The target was a dihydrofolate reductase family protein from Ignavibacteria.
Target sequence: MKISLYIASSLDGYIARTGGGIDWLTPMNNETEDYGYKKFYESIDAVAMGRKTYDSIKEKDLSEYDGKDLFVFTNRELSSKKGNVYFVKIDPKEFVRNLTNRGLKHLWVVGGGELIRLFLNENLVDEYIISIVPILLGEGVPLFHAPFNEQSIQYVSSKDYKNGVVQLVYHKKVEDK
Starting minibinder sequence: RRLSEAEKEAILERARAEMNAEFEREFNEYYESIGFGDDDNAAAGFRIFMRFSQKFRKRMRPRLEALKEALENDDF

Backbone model:
């Protein structure tokens, strides 16, 4: 199973202002370019998120995940109002093993930052698709929350855009003979 | 009076700039209205942004195509 991180960051490594503001992303919008988002979203089977992230999604907006399995990491006893929402109490490594055994092919870890950190610390992220926005925020919410294990990654590709966005793709390092 | 190719391109560039400004206002209002984006969930804000951008682009595409067609026909 492939596990992807797909996100935008400032050049200095922040994904939001302190307090969660993302107004600085609005220059990425344009009439013709989606930075591969439609193709990426069509390729995933499932989305993983933390409980705080799930709680912030209005019930009416859950339809945005129709056709995908939505996995919510929490220790709380919750019941879903939608059949594609599943609550996960086990650690990410066991969860990934279980999904792989069920035949899922592609998971997007959306966040929050603590969930991303837990996946990184178990070396579970296979693919990093990072759109670098041409801004220095100077402070904010970091893309990668410390601590997590040092790990090598493999450069795959990069693409620059007229608006100054550079999309970088890295994969988990794989030894292949 | 017929418009030059340079005048047609200037009209298109102004329309694109107006649509970008419209996007900025609408997205910021939407994001604020849903109360999303504290430090713990900020990573998921990117998905919200990309979905909103996708919907906005679909809504705006017919407006730009109609303007391009009108300019080709010199209806201005």
């Amino acid at each position: 199973m492939k596990i992807s991180l797909y996100i935008a960051s400032s050049l200095d490594g922040y994904i939001a202002r302190t307090g969660g503001g993302i107004d600085w992303l609005t220059p990425m919008n344009n009439e013709t370019e989606d930075y591969g988002y439609k193709k990426f979203y069509e390729s995933i089977d499932a989305v993983a998120m933390g409980r705080k992230t799930y709680d912030s999604i209005k019930e009416k907006d859950l339809s945005e995940y129709d056709g995908k399995d939505l996995f919510v990491f929490t220790n709380r006893e919750l019941s879903s109002k939608k059949g594609n929402v599943y609550f996960v109490k086990i650690d990410p490594k066991e969860f990934v093993r279980n999904l792989t055994n069920r035949g899922l092919k592609h998971l997007w870890v959306v966040g929050g930052g603590e969930l991303i950190r837990l996946f990184l610390n178990e070396n579970l992220v296979d693919e990093y698709i990072i759109s670098i926005v041409p801004i220095l925020l100077g402070e904010g919410v970091p893309l990668f929350h410390a601590p997590f294990n040092e790990q090598s990654i493999q450069y795959v590709s990069s693409k620059d855009y007229k608006n100054g966005v550079v999309q970088l793709v890295y994969h988990k390092k794989v030894e292949d003979k | 009076r017929r418009l030059s190719e340079a005048e047609k391109e200037a009209i298109l560039e102004r329309a694109r700039a107006e649509m970008n400004a419209e996007f900025e206002r609408e997205f910021n209002e939407y994001y604020e209205s849903i109360g999303f984006g504290d430090d713990d969930n900020a990573a998921a804000g990117f998905r919200i942004f990309m979905r909103f951008s996708q919907k906005f682009r679909k809504r705006m595409r017919p407006r730009l195509e109609a303007l391009k067609e009108a300019l080709e026909n010199d209806d201005f």
Every structure described here was computed, and each change in binding was likewise predicted, not measured.

The first variant, compared with the starting design as the current lead, carried F23→Y + G45→R + L64→F. The modelled interaction got much weaker, and the lead was kept. F23, on the binder's first helix, had rested against the target's T26 and N29, and the tyrosine stayed on both. F64, on the second helix, likewise held the leucine's place against E31. At position 45, also on the second helix, glycine had only grazed I22; arginine touched I22 and G20, just as lightly. Elsewhere, S53 lost its hydrogen bond to N29, and R57 lost one to the backbone of N30. A long, charged side chain beside the greasy I22 may have been a poor match, but the three substitutions were not separated.

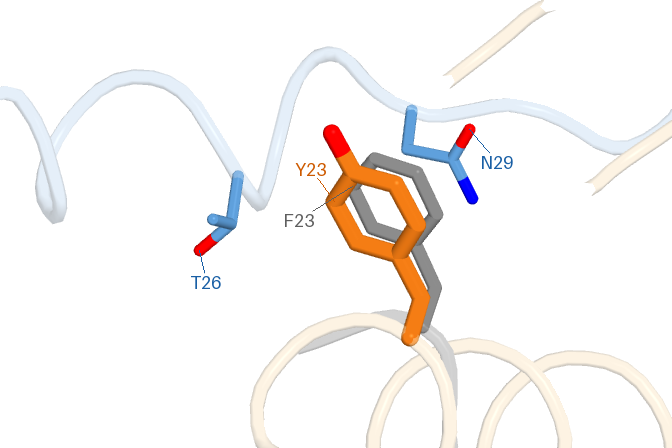
Close-up of F23→Y near target residues T26 and N29, with the old side chain in gray, the new one in orange and the target's residues in blue. In every panel, a dashed line is a polar contact in that particular model; the text goes by what most predictions agree on, which may be fewer bonds.

The next variant combined N28→Q + G37→A + F49→L. It ranked worse than the current lead in the predictions and was set aside. F49, on the second helix, had lain against the target's L25, T26 and M28, and leucine still reached all three. Q28 on the first helix and A37 in the loop between the helices made only marginal contacts, as their predecessors had. The binder's D40 lost its salt bridge with K52, while S33 gained a hydrogen bond to K58. Leucine is smaller than phenylalanine and has no aromatic ring, so it may have filled the site around M28 less well.

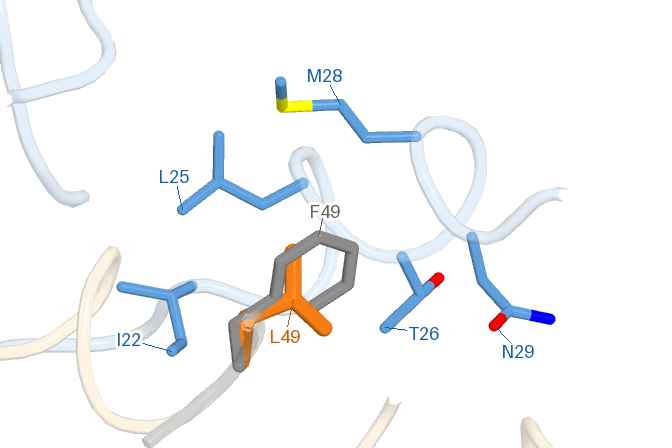
Close-up of F49→L with target residues I22, L25, T26, M28 and N29.

D38→P + G45→W + R47→K came next. This variant ranked far worse, leaving the lead unchanged. In the loop, D38 had lightly touched the target's G19 and G20; proline had no lasting contact. On the second helix, W45 settled against I22, where glycine had only brushed it. R47 had hydrogen-bonded to Y41, Y65 and the backbone of E64 while lying against Y65 and W108. Lysine kept the bond to E64's backbone and lay against Y41, Y65 and W108. Since contacts at 45 and 47 were largely kept or enlarged, they did not account for the drop; the bulk of tryptophan in place of glycine may have strained the fit.

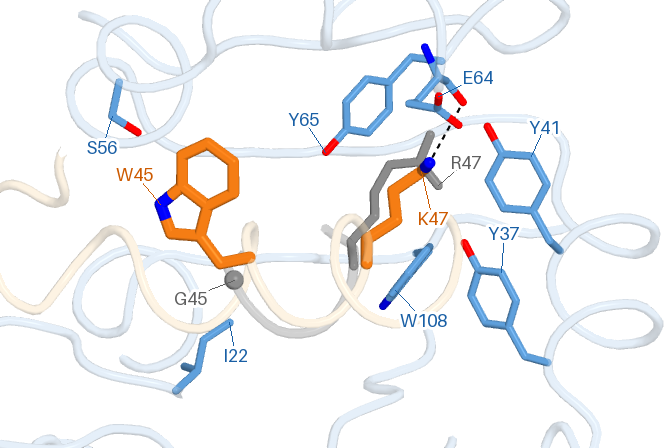
Close-up of R47→K and G45→W with target residues I22, Y37, Y41, S56, E64, Y65 and W108.

Another variant introduced N28→H + D38→K + N41→W. The predicted interaction weakened, and none of the substitutions was carried forward. N41, at the start of the second helix, had rested on the target's T53; tryptophan moved the contact to K52 and S56. H28 lost the faint contacts of N28 with D23 and T26, and K38 only skimmed G19. The neighboring D40 no longer formed its salt bridge with K52. Replacing an acid with a lysine at 38 put positive charge close to a target lysine, which plausibly worked against the pairing there.

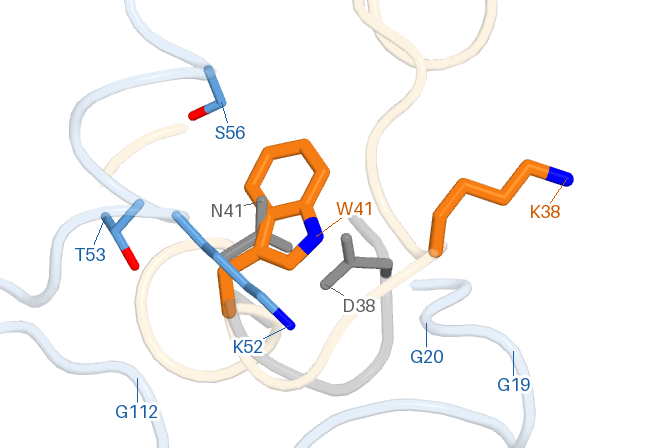
Close-up of N41→W and D38→K with target residues G19, G20, K52, T53, S56 and G112.

In the following variant, the substitutions were D40→N + S53→V + L64→V. It ranked worse, so the lead stood. All three positions lie on the second helix. D40 had formed a salt bridge with the target's K52, whereas asparagine only lightly touched K52, G112 and G113. V53 lost the hydrogen bond that S53 had made to N29, and V64 had a weaker hold on E31 than leucine. Q54 gained contact with Y37. The likeliest cost was at position 40, where neutral asparagine could not form a salt bridge with lysine, though the other losses may have contributed.

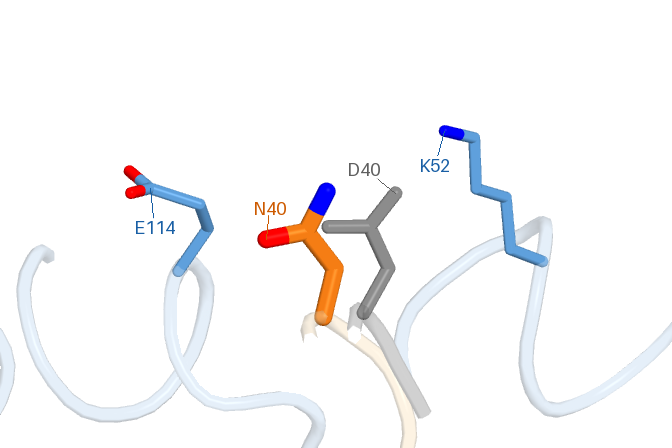
Close-up of D40→N with target residues K52 and E114.

The variant after that held F27→N + R51→W + R57→K. It ranked far worse than the current lead and was dropped. In the lead, F27 on the first helix covered the target's I22. On the second helix, R51 paired with E64, and R57 reached the backbones of N30 and E33 while lying against E31 and D34. The model gave no trustworthy placement for the changed binder, so the new contacts could not be read. A small, polar asparagine would be expected to cover I22 poorly, but this remains a guess.

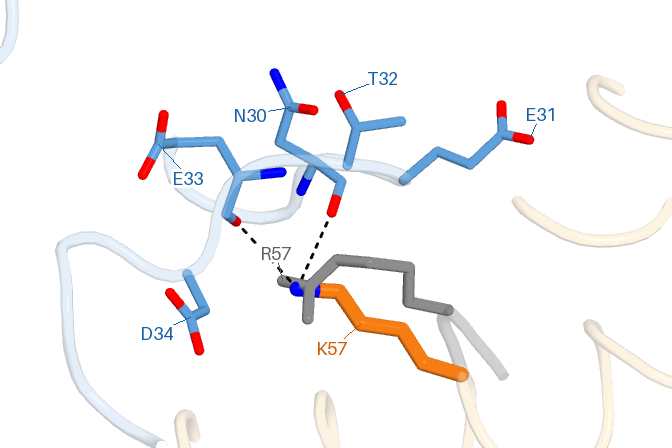
Close-up of R57→K with target residues N30, E31, T32, E33 and D34.

F23→Y + I34→W + F49→Y were then tested together. The modelled interaction became much weaker, and the lead remained in place. Both phenylalanines had sat on the target's T26, F23 also meeting N29 and F49 also meeting L25 and M28. I34, near the end of the first helix, had only brushed S56 and K58. Again the predicted pose was too uncertain to show what replaced these contacts. One possibility is that tyrosine's hydroxyl suited the greasy surroundings of position 49 less well than plain phenylalanine.

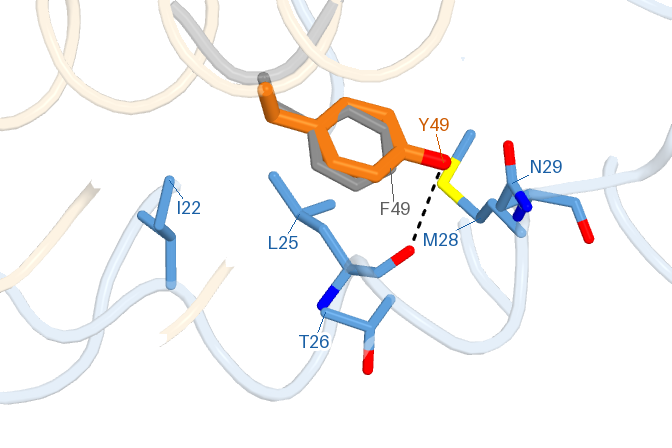
Close-up of F49→Y with target residues I22, L25, T26, M28 and N29.

The next set was G37→N + R47→M + R57→N. This variant ranked better and became the current lead. At 47, the arginine's hydrogen bonds to the target's Y41, Y65 and E64 backbone disappeared, but methionine lay against Y65, W108 and V110. N57 hydrogen-bonded to N29 and the backbone of N30 and stayed on E31, giving up R57's contacts with E33 and D34. N37 only touched G19 in passing. D40's salt bridge with K52 was lost, while N41 moved onto K52 and K55 onto E64. An uncharged, flexible side chain at 47 probably suited the tryptophan and valine there, although the gain belonged to the whole set.

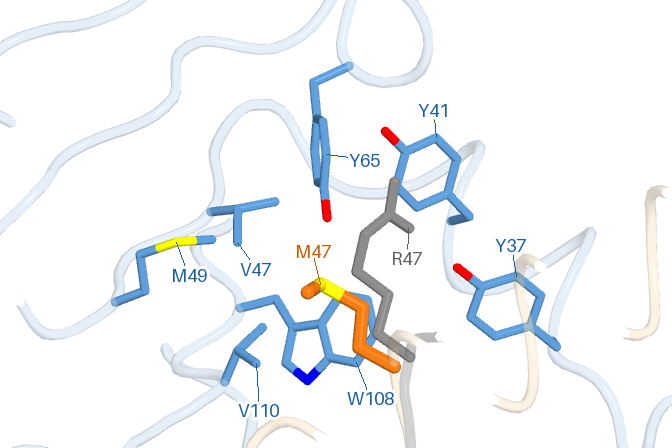
Close-up of R47→M with target residues Y37, Y41, V47, M49, Y65, W108 and V110.

Against this new lead, a variant carried F23→L + F27→Y + R51→K. It ranked far worse, and the lead did not change. On the first helix, L23 kept the target's N29 but lost T26, and Y27 kept I22 but also lost T26. On the second helix, K51 gave up the salt bridge with E64 and contact with Y37. It instead hydrogen-bonded to Y41 and the backbone of E64 and lay against Y41 and Y65. F49 lost its contacts with M28 and N29. Leucine's smaller, non-aromatic side chain may explain the reduced reach at 23.

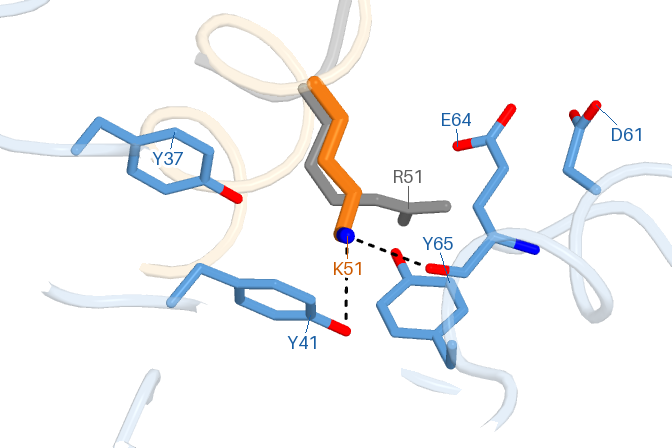
Close-up of R51→K with target residues Y37, Y41, D61, E64 and Y65.

F23→Y + F27→L + Y30→I formed another variant, all on the first helix. The predicted interaction was much weaker, so the lead was retained. Y23 again kept the target's T26 and N29. L27 no longer covered I22 and only grazed T26. I30 found L62, where Y30 had made no steady contact. Farther away, R16 lost its salt bridge with E31, and D39 lost its hydrogen bond to the backbone of G19. The shorter leucine at 27 probably left I22 less covered, though tyrosine at 23 may also have mattered.

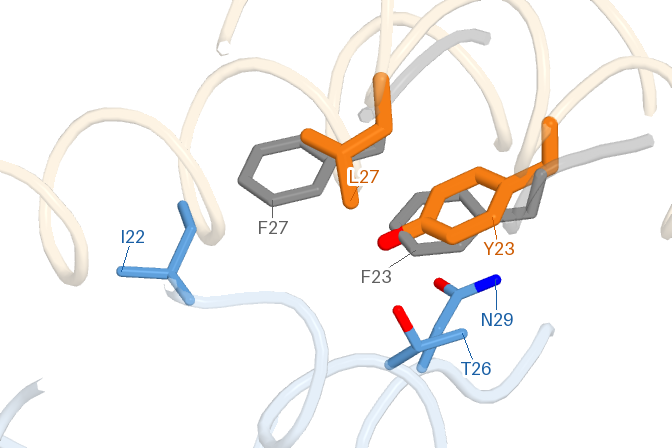
Close-up of F23→Y and F27→L with target residues I22, T26 and N29.

Next came F27→L + F49→L + R51→I. The variant ranked far worse and was not adopted. L27 once more lost the target's I22 and made slight contact with T26. L49 held L25 and M28 but let go of T26 and N29. I51 replaced the arginine's salt bridge with E64 and its contact with Y37 by contact with Y65. New contacts from A42 to I15 and from I48 to I57 did not offset the result. Swapping two aromatic rings for smaller leucines likely reduced coverage of the target.

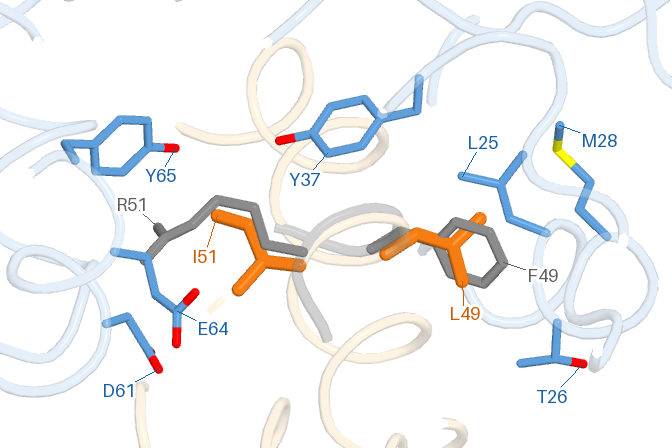
Close-up of F49→L and R51→I with target residues L25, T26, M28, Y37, D61, E64 and Y65.

The substitutions F46→Q + M47→V + R51→Q, all on the second helix, were then combined. The modelled interaction got stronger, and this variant became the current lead. F46 had lain against the target's Y6, I7 and A8; glutamine rested on I7, A8 and L25 and hydrogen-bonded to the backbones of A8 and I15. V47 kept W108 and V110 but released Y65. Q51 gave up the salt bridge with E64, hydrogen-bonded to Y37 and stayed against both residues. D40 regained its salt bridge with K52. Glutamine's amide could bond to exposed backbone in a way phenylalanine cannot, a plausible benefit at 46, but the substitutions were not tested singly.

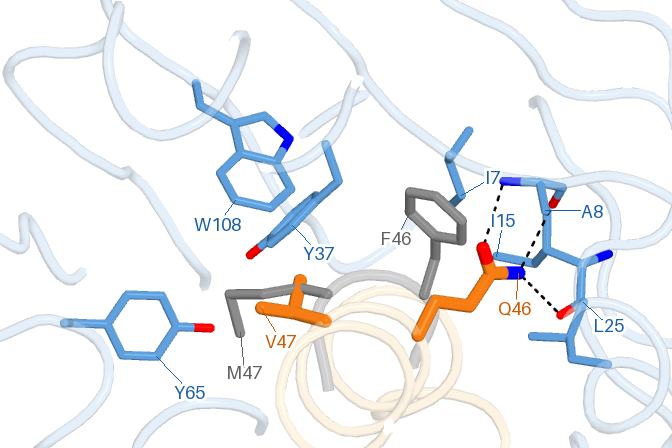
Close-up of F46→Q and M47→V with target residues I7, A8, I15, L25, Y37, Y65 and W108.

From that lead, a variant was made with N20→S + A42→V + V47→M. It ranked worse, and V47 was kept along with the rest of the lead. M47 held the target's W108 and V110 and regained Y65. V42 stayed on I15 and V141 and added A16 and G20. S20 lost a faint touch on N29. In the loop and at the start of the second helix, D38 lost a backbone-to-backbone hydrogen bond with G19, and D39 lost one to the backbone of G20. Valine's extra bulk at 42 may have disturbed this nearby stretch; the larger contacts at 42 and 47 did not themselves explain the decline.

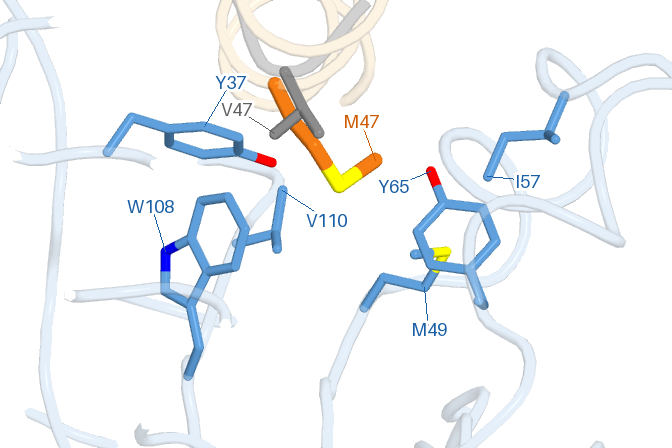
Close-up of V47→M with target residues Y37, M49, I57, Y65, W108 and V110.

F23→Y + A44→L + G45→A made up the following variant. Its predicted interaction was weaker than the lead's, and it was passed over. Y23 remained on the target's T26 and N29. On the second helix, L44 spread over T53, S56 and I57, where alanine had made only light contact with T53 and V110, and A45 settled on I22. Y30 lost D61, and F36 lost I57. The direct contacts thus grew at the changed sites, and the contact picture gave no clear reason for the poorer rank.

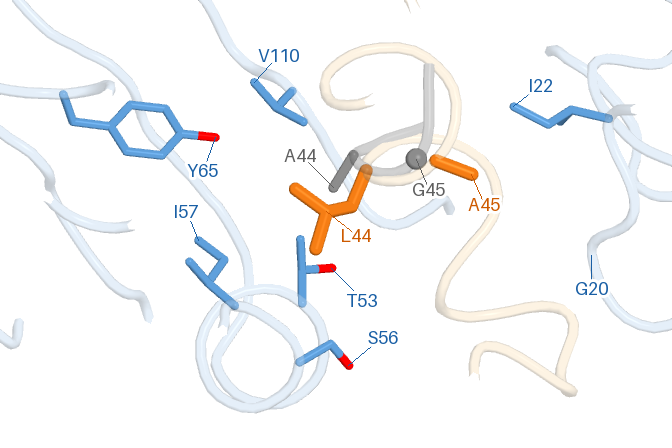
Close-up of A44→L and G45→A with target residues G20, I22, T53, S56, I57, Y65 and V110.

Another second-helix variant carried G45→K + Q46→G + M50→F. It ranked far worse, and the lead was unchanged. G46 lost the glutamine's hydrogen bonds to the target's A8 and I15 backbones and was left with faint touches on I22 and L25. F50 reached Y6, A8, M28, Y35 and Y37, where methionine had met only Y37. K45 just grazed I22, as glycine had. Because glycine has no side chain to make the lost bonds, position 46 was a likely source of the damage, without excluding the other two.

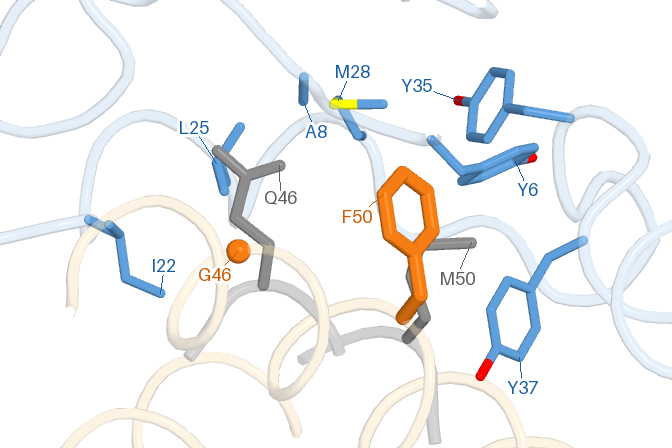
Close-up of M50→F and Q46→G with target residues Y6, A8, I22, L25, M28, Y35 and Y37.

The variant N20→V + Y31→F + D38→E was also compared with the lead. It ranked worse and was not carried forward. In the loop, E38 kept the backbone-to-backbone hydrogen bond with the target's G19 but lost the salt bridge that D38 had made with K52. On the first helix, F31 stayed on I22, as tyrosine had, while V20 lost a marginal contact with N29. R61 gained a hydrogen bond to the backbone of E31. Glutamate has the same charge as aspartate but is longer, so side-chain length may have mattered at 38.

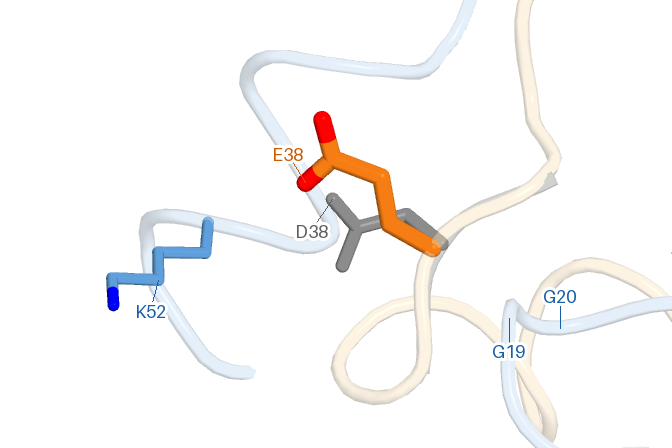
Close-up of D38→E with target residues G19, G20 and K52.

The best design overall was therefore the lead created by F46→Q + M47→V + R51→Q, which also retained N37 and N57 from the earlier improvement. It ranked far better than the starting design in the predictions.
Final minibinder sequence: RRLSEAEKEAILERARAEMNAEFEREFNEYYESIGFNDDDNAAAGQVIFMQFSQKFNKRMRPRLEALKEALENDDF

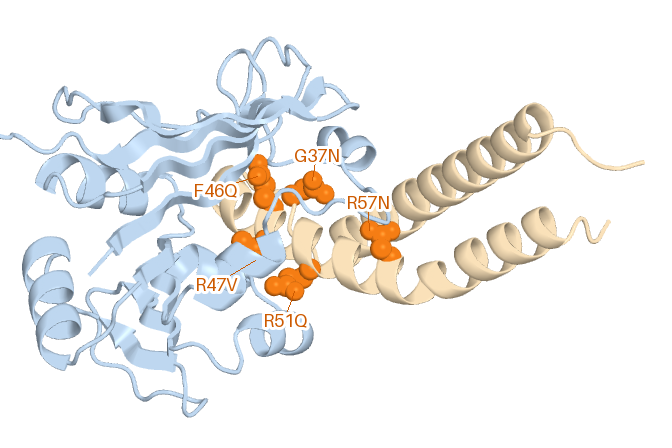
The whole final complex, with the target in pale blue, the binder in pale orange and the side chains that differ from the start shown as orange spheres.

For this target, the predictions favored phenylalanine at binder positions 23, 27 and 49, covering I22, L25, T26, M28 and N29. Every variant that replaced one of them with leucine, tyrosine or, at 27, asparagine ranked worse, though always alongside other substitutions. Position 47 favored an uncharged, greasy side chain against W108 and V110: methionine and then valine appeared in the improved variants, and the choice between them remained unsettled. Position 46 favored glutamine, able to rest on I7, A8 and L25 while bonding to nearby backbone.

Acids at 38 and 40 suited K52, with aspartate the safer choice at both. Glutamine at 51 and asparagine at 57 belonged to improved sets and offered polar contacts with Y37, E64, N29 and N30; their separate effects were unknown. The predictions gave no support for enlarging G45, as arginine, tryptophan, alanine and lysine all appeared in poorer variants. More broadly, they advised against trading the aromatic residues on the first helix for smaller or more polar ones, removing the acids facing K52, or assuming that added contact alone would improve binding.